# Interface edits in a nanobody against a Streptomyces excisionase family protein

The target was an excisionase family DNA binding protein from Streptomyces, or possibly one domain of it.

Target sequence: MSACLLSIPTVAAALDVDRRTVYRFIAAGDLSVVDLRTGPGRSRVRVPAASLDEFLSRRAVVMPTTRR

Starting nanobody, numbered sequentially along the chain: QVQLQESGGGLVQAGGSLRLTCALSERSDRMIYLGWFRQPPGKEREFVASLWPRVGFKHYTDSVKGRFTISRDNAENTLYLQMNSLKTEDTAVYYCAAFVKIPGSPDTFSVYWGQGTQVTVSS

All structures and binding changes described here were predicted by computation, and none was measured.

## The CDR faces over target Leu15, Asp16 and Leu56

Round 1 introduced W52R, R54I, K101R and F109L into the starting nanobody, the initial working design. Binder Trp52 had rested against target Ala14, Leu52, Asp53 and Leu56, while Arg54 and Lys101 met target Asp16, and Phe109 covered target Leu15 and Leu56. Computed binding went down sharply. No reliable pose emerged, but removing two aromatic rings from a largely nonpolar surface was a plausible cause.

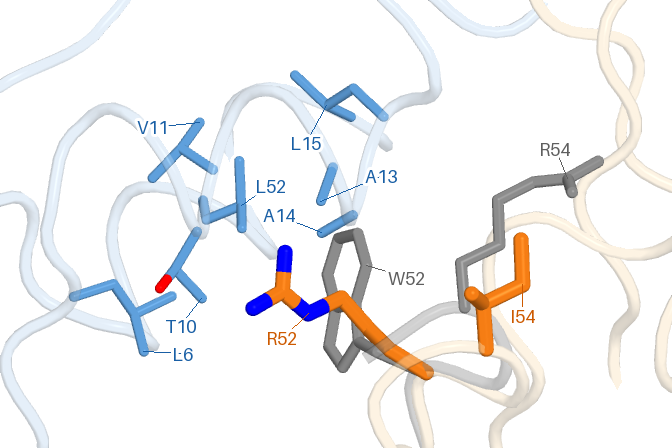
W52R and R54I laid onto the earlier pose near target Ala14, Leu15 and Leu52, with old side chains gray, new ones orange and target residues blue. Dashes in these pictures mark polar contacts in a single prediction; the discussion ignores those that don't recur across predictions.

Round 2 combined R54F, F99H, T108P and F109L. Besides changing binder Arg54 and Phe109, it replaced Phe99, which lay on target Leu56 and Ala60, and Thr108, which grazed target Arg59. The variant ranked far below the working design and could not be placed with confidence. Poorer nonpolar packing or a proline constraint on CDR3 might have contributed.

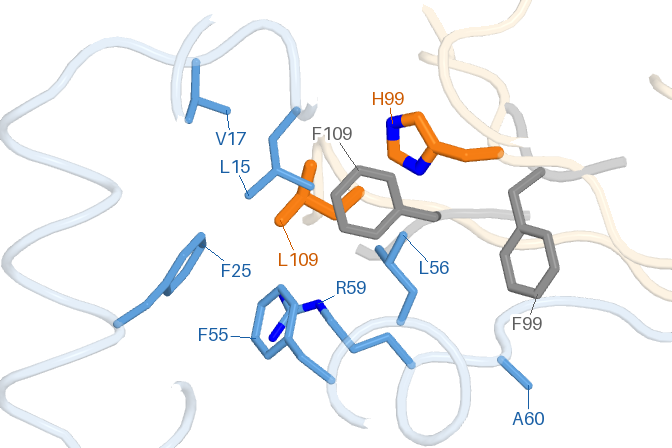
F109L and F99H near target Leu15, Phe55, Leu56 and Ala60.

Round 3 made Y33W, F57W, F109D and V111I. Binder Tyr33 and Phe109 had shared target Leu56, Phe57 had touched target Leu6 and Ala49, and Val111 had contacted target Ala60 and Val62. The result was expected to be a much weaker binder. Its contacts were uncertain, although a charged aspartate facing target Leu15 and Leu56 would probably be costly to bury.

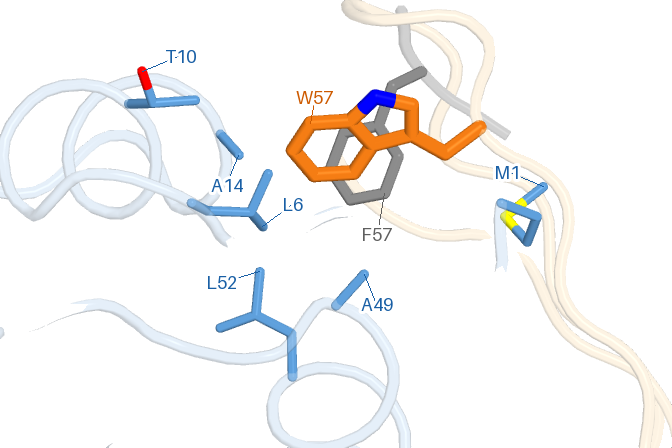
F57W beside target Leu6, Thr10 and Ala49.

In round 4 the edits were I32V, S50Y, R54A and Y112S. Binder Ile32 had touched target Leu15 and Leu56, Ser50 had hydrogen-bonded to target Asp53, and Arg54 and Tyr112 had met target Asp16 and Met63, respectively. The set was predicted to diminish binding greatly, and it gave no dependable structure. Tyrosine may have crowded the space beside Asp53 while the smaller replacements gave up packing.

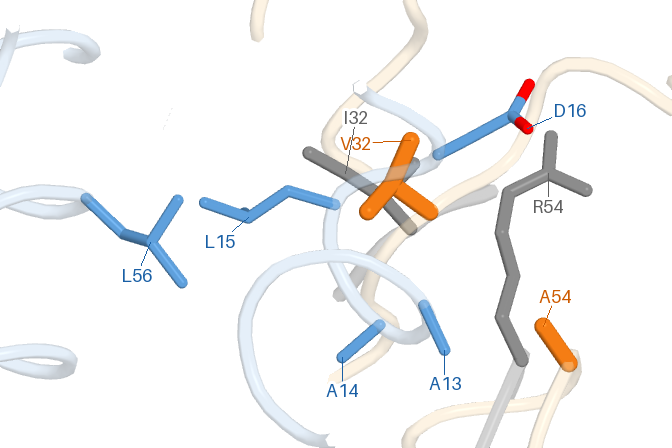
I32V and R54A near target Leu15, Asp16 and Leu56.

Round 5 revisited three of those binder sites with I32V, S50N and R54Q, and added V111A, shortening the side chain that lay against target Ala60 and Val62. Computed binding went down. With the pose unresolved, a disturbed polar fit around target Asp53 and Asp16 was only one possible explanation.

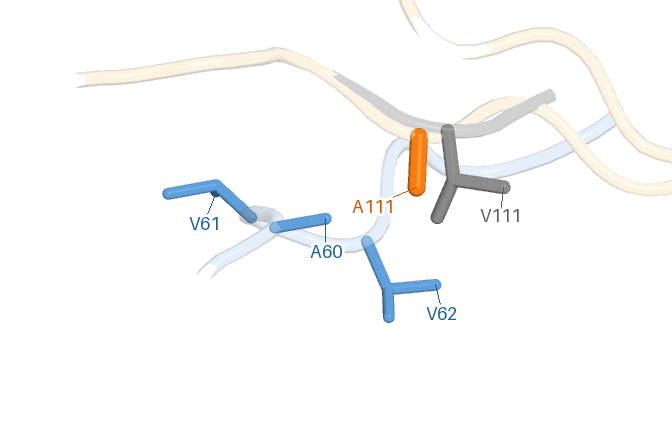
V111A alongside target Ala60, Val61 and Val62.

Round 6 brought together R54S, V55T, K101I and F109T. Binder Arg54 and Lys101 had both contacted target Asp16, Val55 had sat on target Thr10, Ala13 and Ala14, and Phe109 had spanned target Leu15 and Leu56. This variant ranked much lower, with no trustworthy placement. It removed positive charge near an aspartate and made two nonpolar contacts more polar, either of which could have mattered.

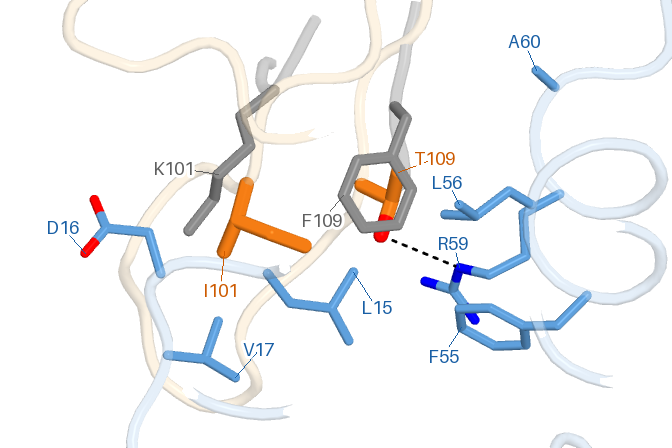
F109T and K101I near target Leu15, Asp16 and Leu56.

## CDR3 along target residues 56 to 63

Round 7 tested F99V alone, replacing the binder ring that covered target Leu56 and Ala60. The edit was predicted to diminish binding. Valine still reached Leu56 but no longer Ala60, and backbone hydrogen bonds were lost from binder Phe109 to target Val61 and from binder Val111 to target Val61 and Met63. In this setting, the ring apparently helped hold CDR3 against the target backbone.

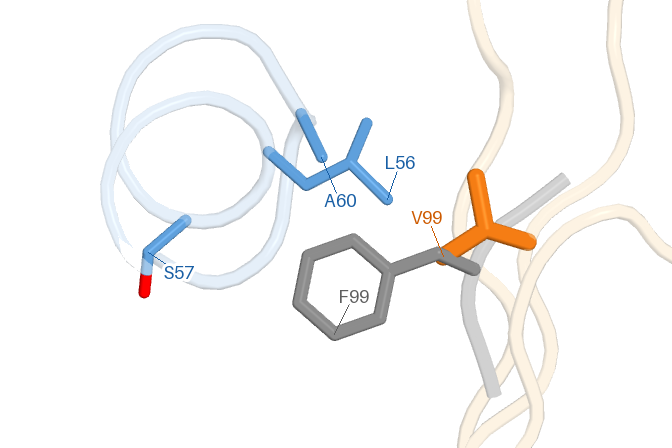
F99V facing target Leu56, Ser57 and Ala60.

Round 8 isolated V111A. Binder Val111 had touched target Ala60 and Val62 while its backbone paired with target Val61 and Met63. Computed binding was essentially unchanged, and the edit was not kept. Alanine gave up the packing but preserved the hydrogen bonds, suggesting that this position contributed mainly through its backbone.

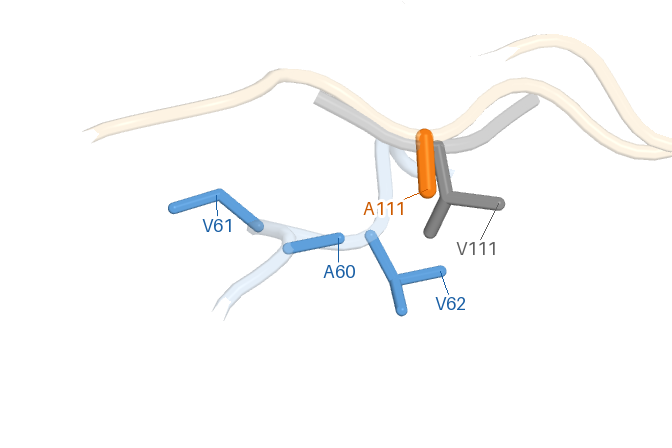
V111A next to target Ala60, Val61 and Val62.

Round 9 comprised I32V, F99R, S110T and Y112F. Binder Ile32 and Phe99 had both leaned on target Leu56, while Ser110 and Tyr112 touched target Met63. The variant was expected to be a weaker binder, and its orientation was uncertain. Three edits were conservative, making the charged arginine over a nonpolar patch a reasonable suspect, though it was not tested alone.

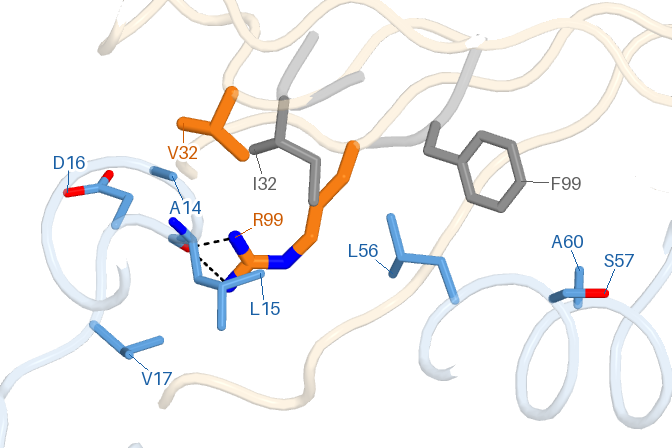
F99R and I32V near target Leu15, Leu56 and Ala60.

## Around target Asp53 and Leu56

Round 10 applied S50R, H59W, P106L and T108A. Binder Ser50 and His59 had each hydrogen-bonded to target Asp53, with His59 also resting on target Ala49 and Ala50. Binder Pro106 had only brushed target Val17 and Phe25, as Thr108 had target Arg59. The design ranked lower and yielded no reliable contacts. Arginine can pair with aspartate, but it and the tryptophan may have been too bulky for the space around Asp53.

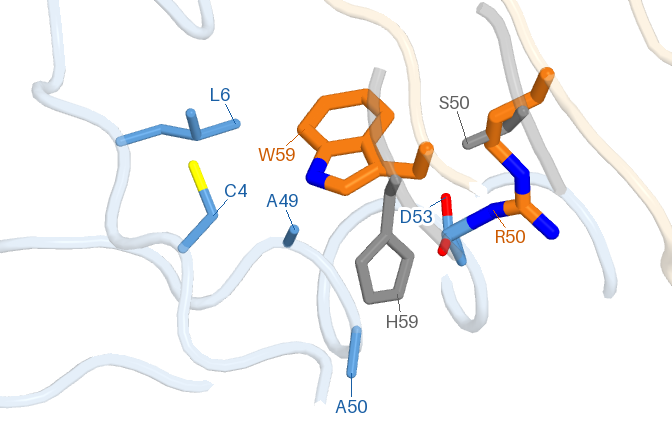
H59W and S50R near target Ala49, Ala50 and Asp53.

In round 11, F99L put an aliphatic side chain in place of the binder ring on target Leu56 and Ala60. Computed binding went down steeply, and the complex could not be modelled with confidence. Leucine fared worse than the smaller valine had, so lost bulk alone did not explain the result. Side-chain shape may have mattered.

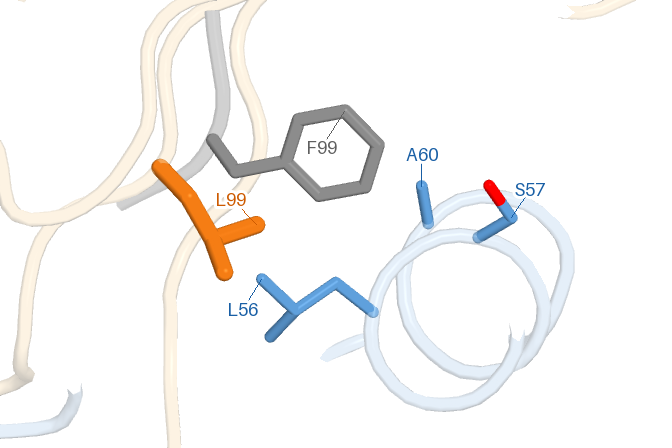
F99L opposite target Leu56, Ser57 and Ala60.

Round 12 made the single edit Y33H in CDR1, where the tyrosine had lain against target Leu56. It was predicted to boost binding, and this variant became the working design. Binder His33 kept the Leu56 contact and added a hydrogen bond to target Asp53, while binder Phe109 gained packing against target Phe55 and Ala60. The smaller polar ring seemed to suit a site where a carboxylate bordered a nonpolar surface.

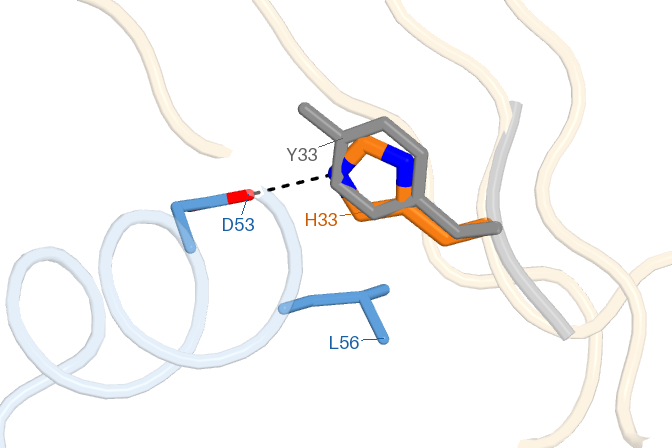
Y33H beside target Asp53 and Leu56.

## The rim of the interface

Round 13 added P106T to the working design, in which binder Pro106 only skimmed target Val17 and Thr21. The variant ranked about level and was set aside. Threonine made similarly faint contact with those residues and with target Arg24, so neither side chain appeared to contribute much.

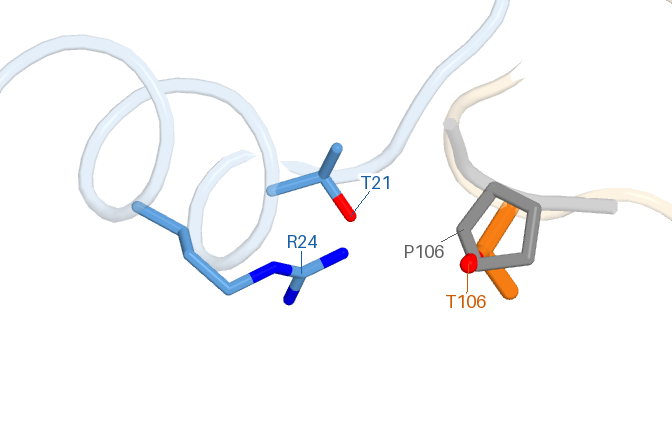
P106T near target Thr21 and Arg24.

Round 14 tried S110K at a binder position that touched target Met63. Computed binding held steady, and serine was retained. Lysine kept the Met63 contact, and a salt bridge appeared between binder Asp107 and target Arg59. The contacts did not explain why this extra pairing brought no gain.

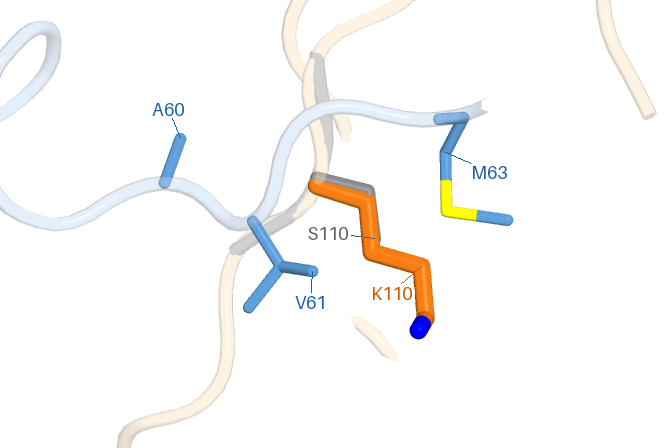
S110K alongside target Ala60, Val61 and Met63.

In round 15, F57T removed the CDR2 ring that rested on target Leu6 and Ala49. The variant was expected to bind about as well as the working design and was not adopted. Threonine scarcely reached target Cys4 and Leu6, while binder Trp52 gained a hydrogen bond to target Asp53. Either the ring contributed little or that bond offset its loss.

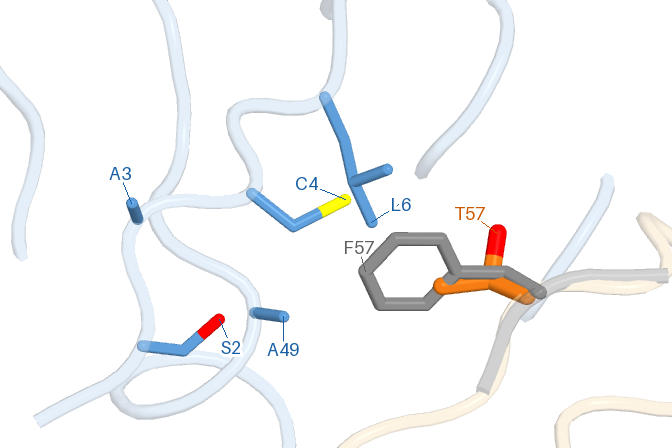
F57T near target Cys4, Leu6 and Ala49.

## The target's helical face and adjoining loop

Round 16 combined W52H, F99V, P106G and Y112L. In the working design, binder Trp52 contacted target Ala14, Leu15, Leu52, Asp53 and Leu56, and Phe99 covered target Leu56, Ser57 and Ala60. Binder Pro106 lay at the fringe, and Tyr112 met target Met63. The combination ranked far lower, without a credible pose. Histidine probably could not fill the space that tryptophan had occupied, although the other edits may have shared responsibility.

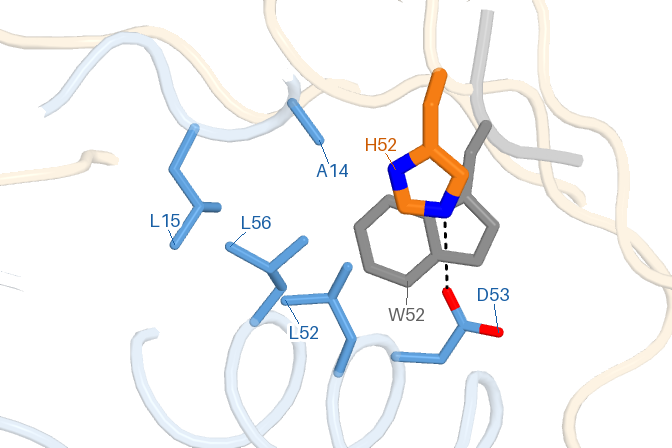
W52H among target Ala14, Leu15, Leu52, Asp53 and Leu56.

Round 17 combined H33R, R54K, F99V and V111A. Binder His33 had engaged target Asp53 and Leu56, and Arg54 had formed a salt bridge with target Asp16. Binder Phe99 had covered target Leu56, Ser57 and Ala60, and Val111 had touched target Ala60 and Val62. Computed binding went up, and all four edits entered the working design.

Binder Arg33 formed a salt bridge with target Asp53, hydrogen-bonded to its backbone and still lay on target Leu56. Lys54 touched target Asp16 without a salt bridge, Val99 reached target Leu56 and Ala60, and Ala111 kept the backbone pairing with target Val61 and Met63. Binder Ile32 lost contact with target Leu56, as did Phe109 with target Phe55. The new charge pair was a plausible source of the gain, but no variant isolated it. Since F99V alone had ranked lower in the starting design, its effect seemed to depend on the surrounding residues.

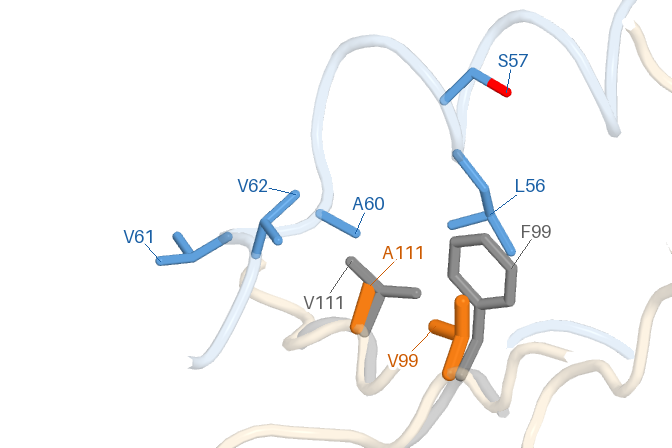
V111A and F99V near target Leu56, Ala60, Val61 and Val62.

Round 18 tested S110K in this new background, where binder Ser110 still touched target Met63. Predicted binding stayed about the same, and the edit was not carried forward. Lysine again maintained that contact, consistent with a position that tolerated added length and charge without benefiting from them.

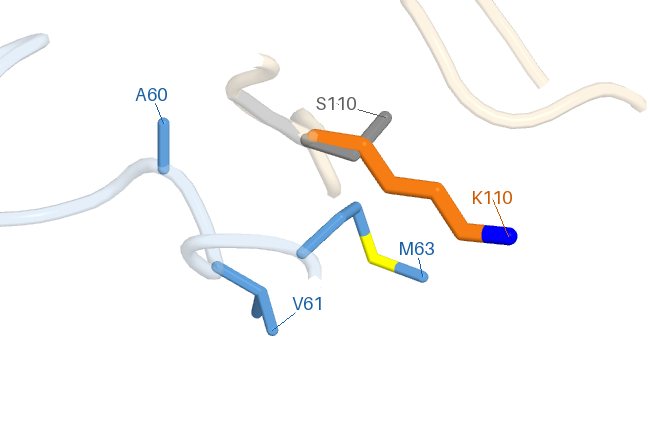
S110K next to target Ala60, Val61 and Met63.

## The interface as a whole

The best design came from round 17 and differed from the start by Y33R, R54K, F99V and V111A. It ranked far higher than the starting nanobody, although its interface was predicted with only moderate confidence.

Final sequence: QVQLQESGGGLVQAGGSLRLTCALSERSDRMIRLGWFRQPPGKEREFVASLWPKVGFKHYTDSVKGRFTISRDNAENTLYLQMNSLKTEDTAVYYCAAVVKIPGSPDTFSAYWGQGTQVTVSS

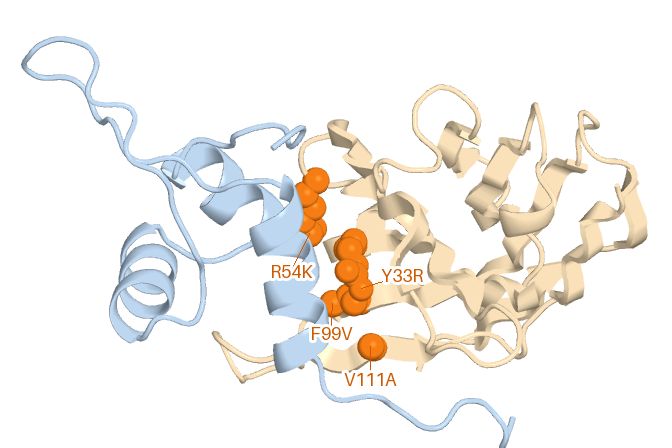
The whole final complex, with the target pale blue, the binder pale orange and the side chains that differ from the start as orange spheres.

The predictions favored a binder that covered the nonpolar patch at target Leu15 and Leu56 and surrounded the adjacent Asp53 with polar partners. Binder Trp52 and Phe109 supplied large aromatic surfaces, supported by Ile32 and a nonpolar residue at position 99. At binder position 33, histidine outranked tyrosine, and the best design carried arginine. Both reached Asp53 while staying on Leu56, joining binder Ser50 and His59 around the carboxylate.

The favored design also kept basic side chains at binder positions 54 and 101 beside target Asp16, and paired binder Asp107 with target Arg24. Its CDR3 backbone bonded to target Val61 and Met63, for which either valine or alanine served at position 111. The single edits at binder positions 57, 106 and 110 made little difference.

The predictions disfavored every variant that replaced binder Trp52, Phe109 or Ser50, though those edits always came with others. They argued for keeping the two rings and avoiding larger side chains at position 50. Position 99 called for particular care: leucine was strongly disfavored in the starting design, and valine appeared in a higher-ranking design only together with Arg33, Lys54 and Ala111.